The target is a DUF4298 domain-containing protein from a Clostridia bacterium.

Target sequence: MKNKETQKERISRFEKSFDRISNAAKNLKRAIEEFEKLRPEAEALSAYYESGLWKRDYEDDEAGRLPRVLKRGVLSQDGVYNLLEETKELEKRILAGEINDG

Starting antibody Fv, numbered sequentially along each chain: VH: QVQLQESGPGLVKPSETLSLTCTVSGGSISSSIYIWGWIRQPPGKGLEWIGSIDHDGDADYNPSLKSRVTISVDTSKNQFSLKMNSMTAADTAVYYCARRISPKFFPLLQKEVGQFIYWGQGTLVTVSS VL: QSALTQPPSVSGAPGQRVAISCTGSSANIGAGYSVHWYQQLPRTAPKLLIYGNTNRPSGVPDRFSGSQSGTSASLVITGLQPEDEADYFCQSAENGGTILVFGTGTKVTVL

In silico complex, binder last:
């Protein structure tokens, strides 16, 4: 072998992998738990986007009837749609991984 | 790789209680990602979902069976169990345990999640005097 | 018990197309609960064939396809092969996803 790995080098390499995987797993668990807590809000946001109230609020914004200082990214034509679609694609990737890997 | 194995008696007398255990290996029943289910199949007939349980012991049951079914989990043994009271000849079936992904982890796909990927090999339970 | 309705049997010659219907109700398929399909070879446990109406797990040939419309779903097998002779079951959910329902099952015979 061109690059002989000593016992110390082998143990160190796998210790680094162990630490990286442990940290990534912890972060993934935290992110899943955080998103699970937001499930009711995601459902409510989706329902609002499809409602007559969203359309009314959108039209009021277009007509200049909302306060200029009001943060209203939720009334952008594509904002909620893009967020929900991106989130669905992430969920689809995770689901496919569970089905195919194990 | 996860494996599930049913164990219990193959013969039960009418009116007696069926008790089955599913042992999980290659994975942990304590995981909050999964739900653990019991499904049965009478010989030559279709599949019937009996119920499911998560790691916290929260169970859902088929409404037609709920009055006589209890599902439980023992995380220390990596097992979950089925008890079904008042067995009759109509309960003769192959009983499967299986693993399902929890919809809790897929808020925007919760209606797409309900499939069982890992199944035990099944155990025949005959109800006869 | 609630069940999804399937034809008891369908048959076809090798190379032909067969379709299996799965009829539900407004409480399950019609409420947006996806349909999953299982193949069951003799004396074996069911194996997931299609999930989420249309998706194939790794290793499932593309001659298997699923679709859903209204309160019903369909599994189509094209290029029918002798090894496709098996029982096929659909599955959906009801009541917020807490109740699972299976189809009555279809035996596919390869002539």
């Amino acid at each position: 072998m061109k690059n002989k790995e000593t016992q110390k080098e082998r143990i160190s390499r796998f210790e680094k992998s162990f630490d990286r995987i442990s940290n990534a797993a912890k972060n993934l668990k935290r992110a899943i738990e955080e998103f699970e807590k937001l499930r009711p809000e995601a459902e409510a946001l989706s329902a609002y986007y499809e409602s007559g109230l969203w359309k009314r609020d959108y039209e009021d914004d277009e007509a200049g009837r909302l306060p200029r200082v009001l943060k209203r990214g939720v009334l952008s034509q594509d904002g909620v749609y893009n967020l929900l679609e991106e989130t669905k694609e992430l969920e689809k990737r995770i689901l496919a991984g569970e089905i195919n890997d194990g | 790789q996860v494996q599930l194995q049913e164990s219990g008696p193959g013969l039960v007398k009418p009116s007696e209680t069926l008790s089955l255990t599913c042992t999980v290996s290659g994975g942990s029943i304590s995981s909050s990602i999964y739900i653990w289910g019991w499904i049965r199949q009478p010989p030559g007939k279709g599949l019937e979902w009996i119920g499911s349980i998560d790691h916290d012991g929260d169970a859902d049951y088929n409404p037609s069976l709920k009055s006589r079914v209890t599902i439980s989990v023992d995380t220390s043994k990596n097992q979950f169990s089925l008890k079904m009271n008042s067995m009759t000849a109509a309960d003769t079936a192959v009983y499967y345990c299986a693993r399902r992904i929890s919809p809790k982890f897929f808020p925007l796909l919760q209606k797409e999640v309900g499939q069982f990927i890992y199944w035990g090999q099944g155990t025949l339970v005959t109800v006869s005097s | 018990q609630s069940a999804l309705t399937q034809p008891p049997s369908v048959s076809g010659a090798p190379g032909q197309r067969v379709a299996i219907s799965c009829t539900g109700s407004s409480a399950n398929i019609g409420a947006g609960y996806s349909v999953h399909w299982y193949q069951q070879l003799p004396r074996t446990a069911p194996k997931l064939l299609i999930y989420g109406n249309t998706n194939r797990p790794s290793g499932v040939p593309d001659r298997f396809s699923g679709s859903q419309s209204g309160t019903s779903a369909s599994l189509v097998i094209t290029g029918l092969q002798p090894e496709d002779e098996a029982d096929y079951f659909c599955q959906s959910a009801e009541n917020g996803g807490t109740i699972l329902v299976f189809g009555t099952g279809t035996k596919v015979t390869v002539l």

Every structure and effect on binding below is a computational prediction, not a measurement.

## Candidate 1

Heavy-chain Lys104Val + Phe105Leu left predicted binding flat against the starting antibody, which remained the working design. Both residues sat in CDR-H3, the third heavy-chain binding loop, where Lys104 had rested against target Glu36 and Phe105 against target Ile32. Val104 only grazed target Arg39, and Leu105 only grazed target Ile32 and Glu36. Loosening this edge of the interface apparently cost little.

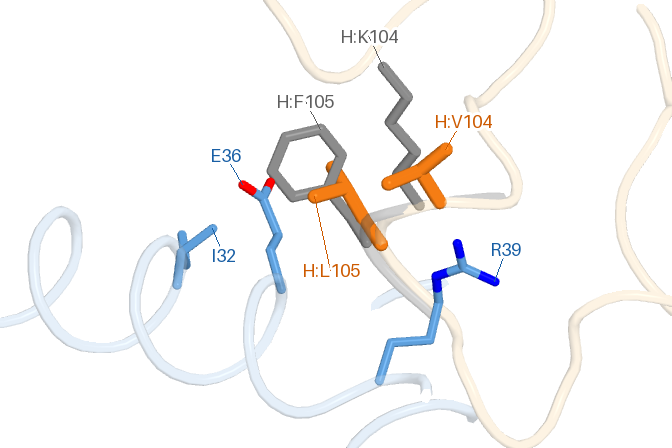
Heavy-chain Lys104Val + Phe105Leu near target Ile32, Glu36 and Arg39, with old side chains gray, new ones orange and target residues blue. Only one of the repeated predictions is pictured each time, with dashes for its possible hydrogen bonds; the text counts only contacts that most of the models share.

## Candidate 2

Swapping in heavy-chain Leu108Pro + Leu109Ala made a far weaker predicted binder, and the pair was dropped. Leu108 had nestled among target Leu84, Thr87, Lys88 and Glu91, and Leu109 against target Glu91 and Lys92. Both backbones had hydrogen-bonded to that glutamate. The candidate could not be placed reliably, so the cause is an inference: proline lacks the backbone NH that a carboxylate needs, and both mutations removed hydrophobic surface.

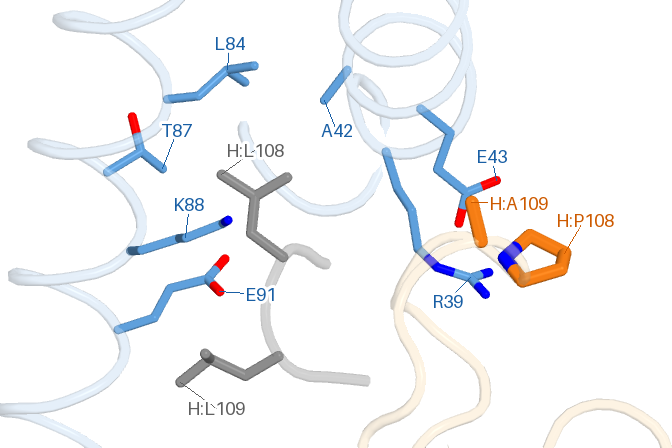
Heavy-chain Leu108Pro + Leu109Ala, overlaid on the earlier pose, near target Leu84, Lys88 and Glu91.

## Candidate 3

Heavy-chain Tyr34His + Lys104His, placed in the working design, left predicted binding about where it was and was not kept. In CDR-H1, His34 preserved the tyrosine's hydrogen bond to target Glu98, though not its packing, suggesting that another donor could serve there. His104 gave up target Glu36 and merely brushed target Arg39. Heavy-chain Ile33 and Ile101 gained contacts, while light-chain Ser58 lost a hydrogen bond to target Asn100.

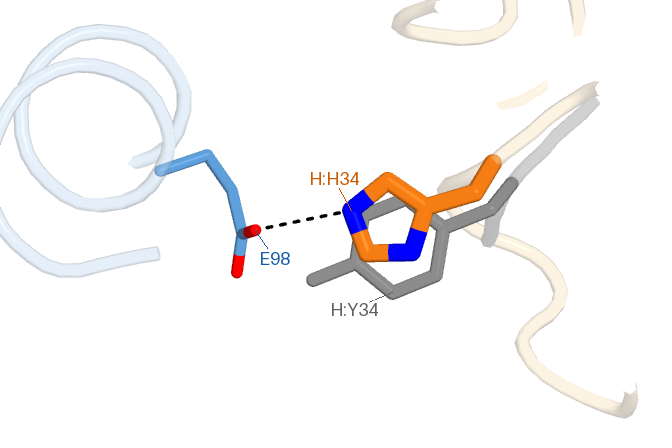
Heavy-chain Tyr34His beside target Glu98, with the old binder overlaid on the new pose.

## Candidate 4

Heavy-chain Phe106Leu + light-chain Gly96Ser was neutral for predicted binding and was set aside. Leu106 reached the same target residues as the phenylalanine, Glu91, Ile94 and Leu95, so this patch seemed not to need an aromatic ring. Light-chain position 96, in CDR-L3, had no lasting contact with the target in either form.

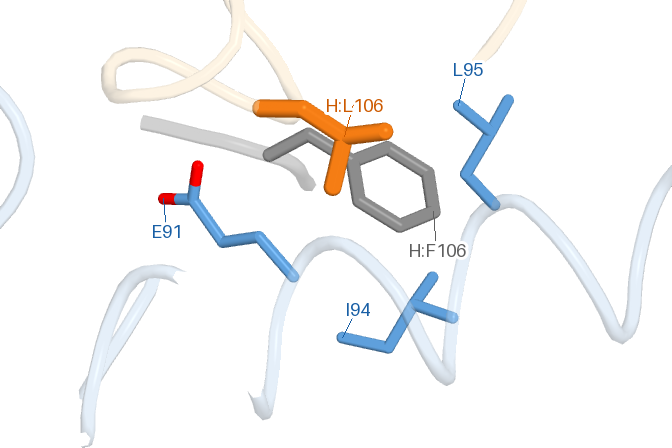
Heavy-chain Phe106Leu with target Glu91, Ile94 and Leu95.

## Candidate 5

With heavy-chain Lys104Phe + Tyr118Lys, predicted binding was flat, and the working design stood. Phe104 traded contact with target Glu36 for a faint touch on target Arg39. Lys118 lost the tyrosine's contact with Gly102, the target's last residue. Chain ends are often mobile, which may explain why that contact seemed dispensable here.

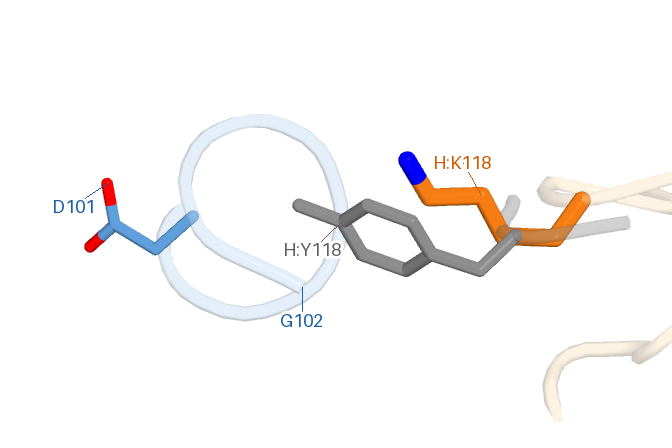
Heavy-chain Tyr118Lys near target Asp101 and Gly102.

## Candidate 6

Introducing heavy-chain Val113His + Gln115Tyr gave a far weaker predicted binder, which was discarded. Val113 had leaned on target Leu95 and Gln115 on target Ile99, hydrophobic residues about one helical turn apart. No dependable arrangement emerged for the candidate. Larger, partly polar rings may have fitted this surface poorly, but neither mutation could be blamed individually.

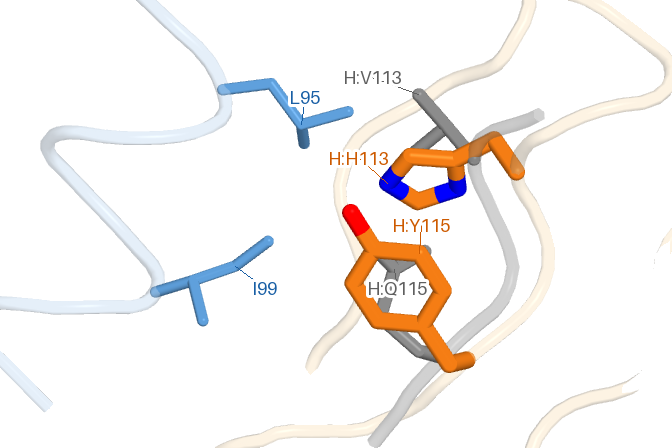
Heavy-chain Val113His + Gln115Tyr with target Leu95 and Ile99.

## Candidate 7

Heavy-chain Leu109Ser + Tyr118Gln, added to the working design, left predicted binding essentially unchanged and was not adopted. Ser109 lost the leucine's packing against target Glu91 and Lys92, but kept the backbone hydrogen bond to that glutamate and bonded to it through its hydroxyl too. The polar gain may have offset the lost packing. Gln118 only skimmed target Gly102, where the tyrosine had rested.

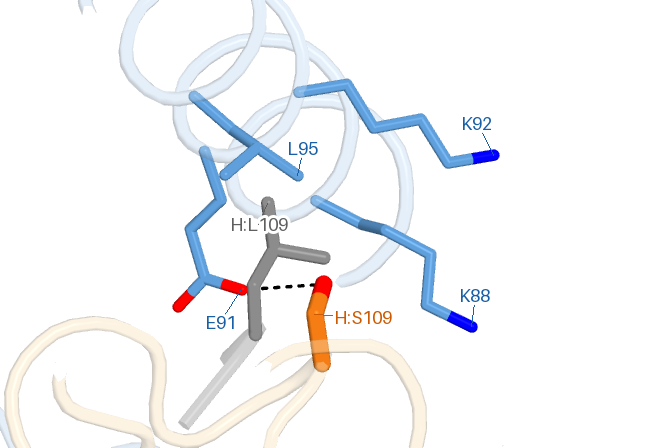
Heavy-chain Leu109Ser among target Lys88, Glu91, Lys92 and Leu95.

## Candidate 8

Heavy-chain Ile101Phe + Phe106Leu + Pro107Phe + Gln115Phe was a loser for predicted binding and went no further. Pro107 had sat between two target helices, touching their Phe35, Arg39 and Glu91, while Ile101 and Gln115 had met target Glu98 and Ile99, respectively. The new placement was too uncertain to interpret. Since Phe106Leu had been tolerated earlier, crowding by one or more of the added rings was a plausible cause.

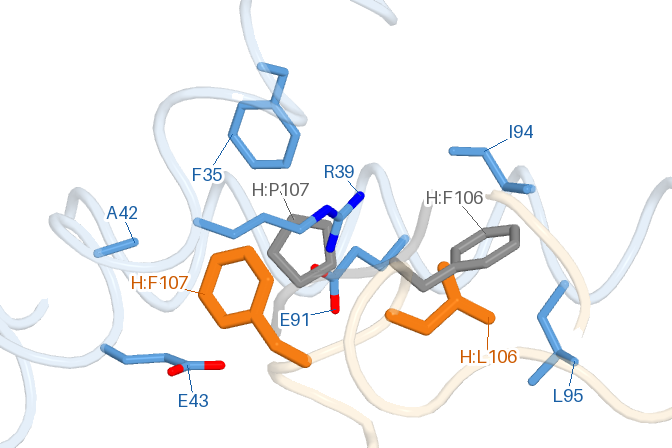
Heavy-chain Phe106Leu + Pro107Phe near target Phe35, Arg39, Glu91 and Leu95.

## Candidate 9

Heavy-chain Lys104Arg + Phe106Leu sent predicted binding down, so the working design stayed. Without a trustworthy pose, it was unclear what became of the lysine's contact with target Glu36 or the phenylalanine's with target Glu91, Ile94 and Leu95. The contacts did not explain this result: arginine kept the positive charge, and both positions had accepted changes before.

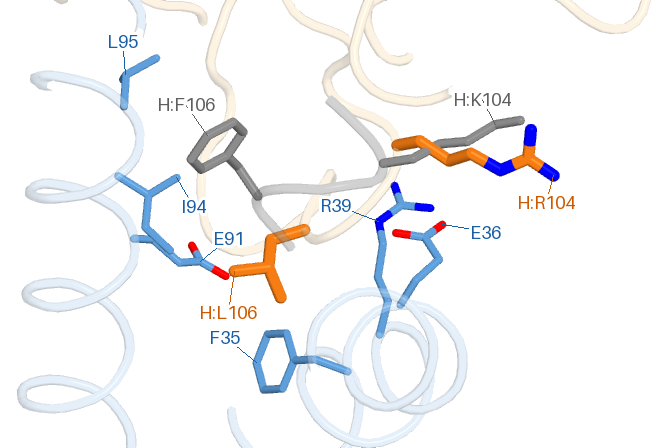
Heavy-chain Lys104Arg + Phe106Leu, overlaid on the earlier pose, near target Glu36, Arg39 and Glu91.

## Candidate 10

Swapping in heavy-chain Pro107Leu + Gln115Phe + Ile117His + light-chain Asn95Gly produced a stronger predicted binder, which became the working design. Leu107 kept contact with target Phe35 and Arg39 and extended to target Leu38 and Ala42. Unlike proline, it had a backbone NH to offer, and it hydrogen-bonded to target Glu91. The backbones of heavy-chain Pro103, Lys104 and Phe106 also gained hydrogen bonds to target Arg39, suggesting a better-seated loop.

Phe115 covered target Leu95 as well as Ile99, His117 stayed on that isoleucine, and light-chain position 95 remained out of steady contact. Some interactions disappeared, including the hydrogen bond from heavy-chain Arg99 to target Gly102. Position 107 offered the most appealing explanation, but the gain belonged to the whole set.

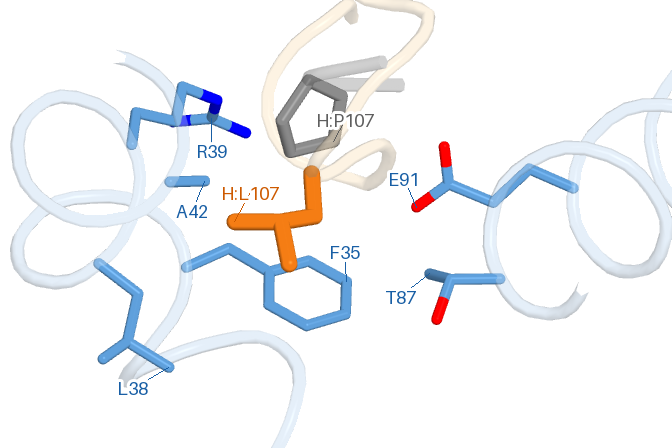
Heavy-chain Pro107Leu among target Phe35, Leu38, Arg39, Ala42 and Glu91.

## Candidate 11

Heavy-chain Phe105Ile + Leu107Gln, placed in the new working design, shifted predicted binding sharply downward and was rejected. Phe105 had touched target Ile32, and Leu107 had occupied the largely nonpolar patch around target Phe35, Leu38 and Ala42. The candidate had no convincing pose. Burying glutamine's amide without a partner could have been costly, though this pair did not separate the two mutations.

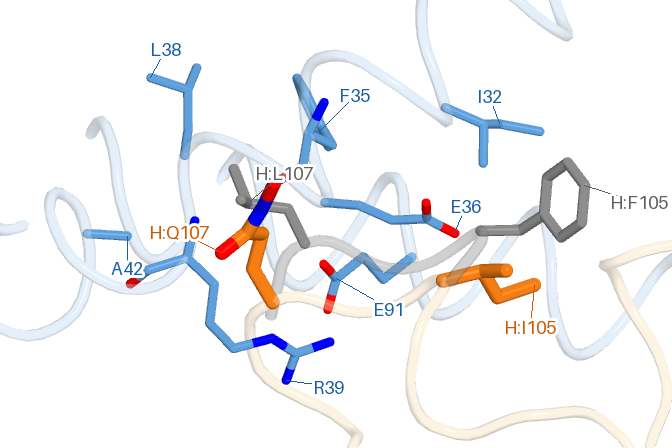
Heavy-chain Phe105Ile + Leu107Gln near target Ile32, Phe35, Leu38 and Ala42.

## Candidate 12

Heavy-chain Tyr34Phe + Leu108Phe + Leu109His + Phe115Tyr lost by a wide margin in predicted binding and was dropped. Lacking a hydroxyl, Phe34 forfeited the hydrogen bond to target Glu98 and most of its contact there, although Tyr115 formed its own bond to that glutamate. Phe108 and His109 retained their backbone bonds to target Glu91 and touched more of the helix than the leucines had, with His109 adding a side-chain bond. The loss at position 34 or strain from the rings may have outweighed these additions; extra contacts did not guarantee improvement.

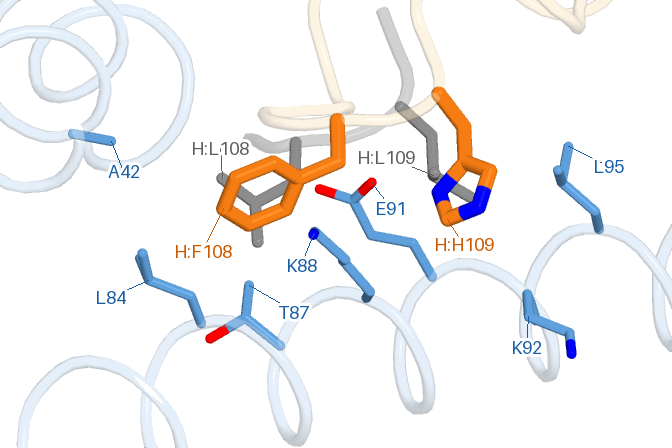
Heavy-chain Leu108Phe + Leu109His along target Leu84, Lys88, Glu91 and Lys92.

## Candidate 13

With heavy-chain Arg99Phe + Leu109Arg, predicted binding went down, and neither mutation was kept. In the working design, heavy-chain Arg99 formed a salt bridge with target Glu98, whereas Phe99 made no persistent contact. Arg109 retained the leucine's contacts and added a hydrogen bond to the backbone of target Lys88, but brought positive charge near target Lys88 and Lys92. Either electrostatic change could have hurt.

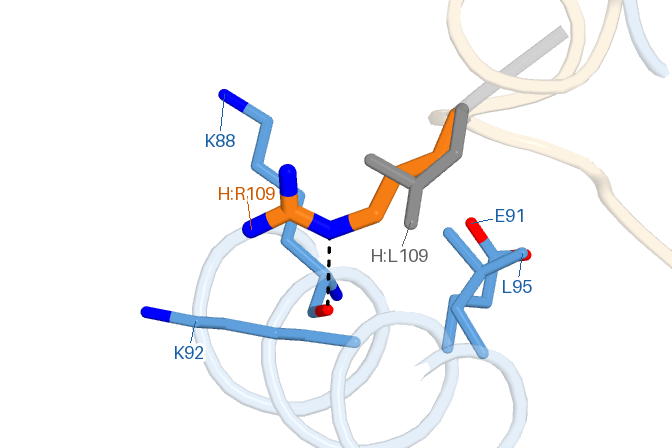
Heavy-chain Leu109Arg beside target Lys88, Glu91, Lys92 and Leu95.

## Candidate 14

Introducing heavy-chain Phe106Leu + Gln110Trp gave a stronger predicted binder, and both mutations were carried forward. Leu106 preserved the backbone bond to target Arg39 and the packing against target Glu91 and Leu95. Trp110 lay against target Arg39 as the glutamine had, and its broad indole ring may have suited the arginine's flat, charged group better. Heavy-chain Lys111 gained a salt bridge to target Glu43, while heavy-chain Phe115 and light-chain Tyr51 lost touch with target Leu95. Earlier candidates containing Phe106Leu had not improved, which pointed toward the tryptophan without isolating it.

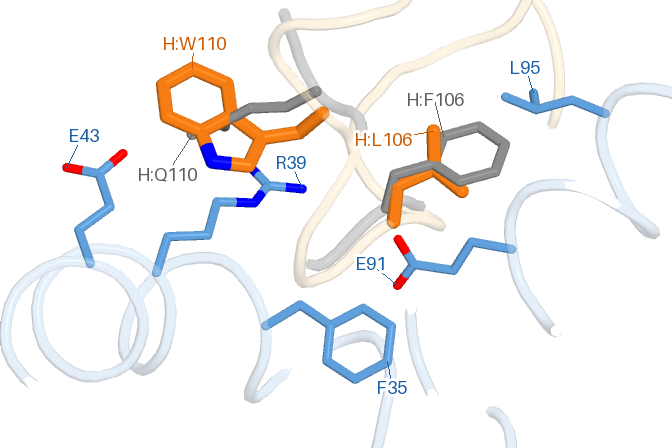
Heavy-chain Phe106Leu + Gln110Trp with target Arg39, Glu43, Glu91 and Leu95.

## Candidate 15

Heavy-chain Arg99Asn + Leu108Gln, put into this working design, shifted predicted binding far downward and was discarded. Asn99 lost the salt bridge to target Glu98. Gln108 kept its backbone bond to target Glu91 and bonded to the backbone of target Leu84, but no longer reached target Thr87. Both candidates lacking heavy-chain Arg99 had now fared worse, suggesting that its charge mattered, although each had also replaced an interface leucine.

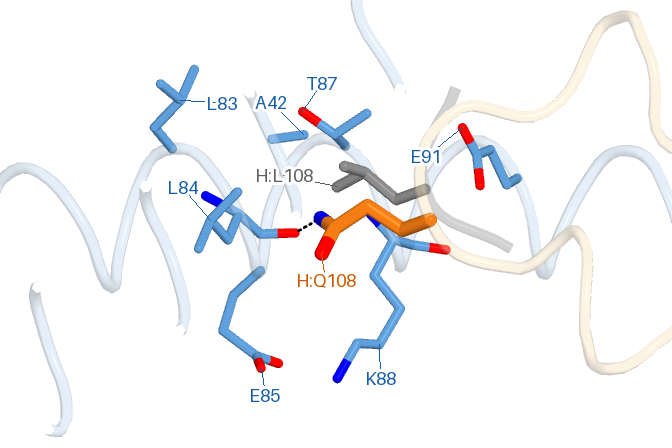
Heavy-chain Leu108Gln among target Leu84, Thr87, Lys88 and Glu91.

## Candidate 16

Heavy-chain Phe105Tyr + Leu108Ile + His117Val + Tyr118Asp was a loser for predicted binding, leaving the working design intact. Tyr105 and Val117 maintained the contacts with target Ile32 and Ile99, respectively. Ile108, branching closer to the backbone than leucine, lost target Leu84 and pressed against target Glu91. Asp118 abandoned the packing and hydrogen bond that the tyrosine by then made with target Gly102. The changes at 108 and 118 were thus the likelier causes.

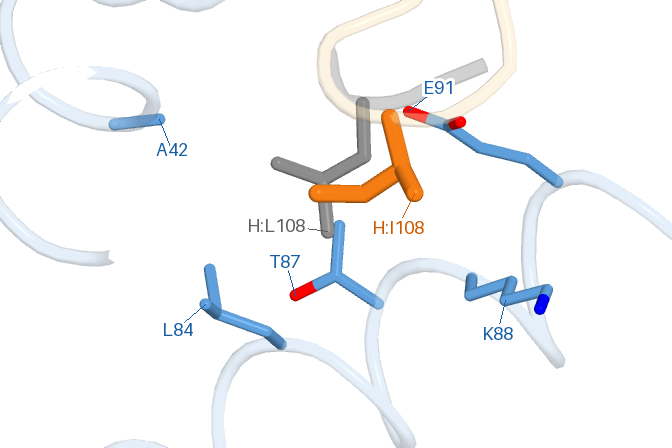
Heavy-chain Leu108Ile near target Leu84, Thr87, Lys88 and Glu91.

## Candidate 17

Heavy-chain Phe105Ile + light-chain Ala93Gln moved predicted binding up, and both joined the working design. Ile105 rested on target Ile32 as the phenylalanine had, light-chain position 93 made no stable contact before or after, and heavy-chain Lys111 lost its salt bridge to target Glu43. These contacts did not account for the gain. The result did suggest that Leu107Gln, more than Phe105Ile, had undermined candidate 11.

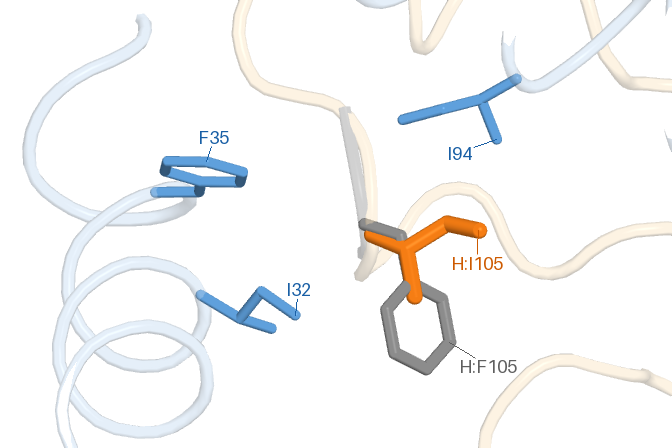
Heavy-chain Phe105Ile with target Ile32, Phe35 and Ile94.

## The resulting design

Candidate 17 was the best overall, with predicted binding far better than at the start and an interface modelled with moderate confidence. It carried heavy-chain Phe105Ile + Phe106Leu + Pro107Leu + Gln110Trp + Gln115Phe + Ile117His and light-chain Ala93Gln + Asn95Gly.

Final sequence: VH: QVQLQESGPGLVKPSETLSLTCTVSGGSISSSIYIWGWIRQPPGKGLEWIGSIDHDGDADYNPSLKSRVTISVDTSKNQFSLKMNSMTAADTAVYYCARRISPKILLLLWKEVGFFHYWGQGTLVTVSS VL: QSALTQPPSVSGAPGQRVAISCTGSSANIGAGYSVHWYQQLPRTAPKLLIYGNTNRPSGVPDRFSGSQSGTSASLVITGLQPEDEADYFCQSQEGGGTILVFGTGTKVTVL

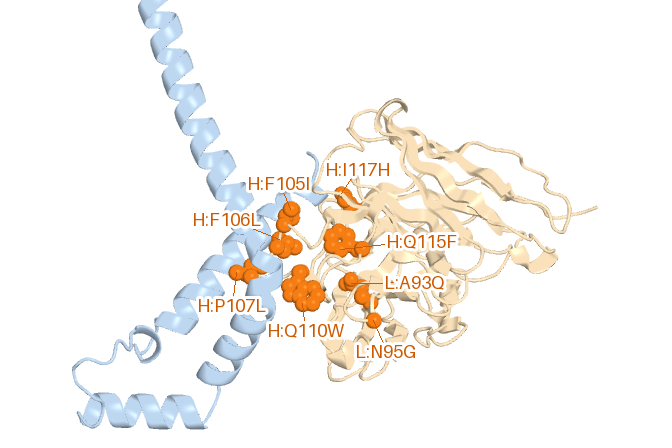
The final complex, with the target pale blue, the binder pale orange and side chains changed from the start as orange spheres.

## What this target wants

The predictions favored a hydrophobic CDR-H3 held by backbone hydrogen bonds, linking heavy-chain 103 and 106 to target Arg39 and heavy-chain 107 through 109 to target Glu91. The preferred heavy-chain side chains were leucine at 107 for target Phe35 and Leu38, leucine at 108 for target Leu84 and Thr87, nonpolar residues at 105 and 106, and tryptophan at 110 against target Arg39. Position 109 accepted serine as well as leucine.

Farther along, the models favored a hydrogen-bond donor at heavy-chain 34 for target Glu98, and retaining heavy-chain Arg99, although its salt bridge was not among the final contacts. Heavy-chain Ile101 and Val113 covered target Leu95, while the rings of heavy-chain Phe115 and His117 and light-chain Tyr51 and Pro57 gathered around target Ile99.

The heavy-chain changes to avoid, each seen only in combination, were glutamine or phenylalanine at 107, replacing Leu108 or Arg99, removing the donor at 34, arginine at 104 or 109, histidine at 113 and tyrosine at 115. New side-chain hydrogen bonds did not rescue predicted binding in candidates that also gave up an established interaction with target Glu98.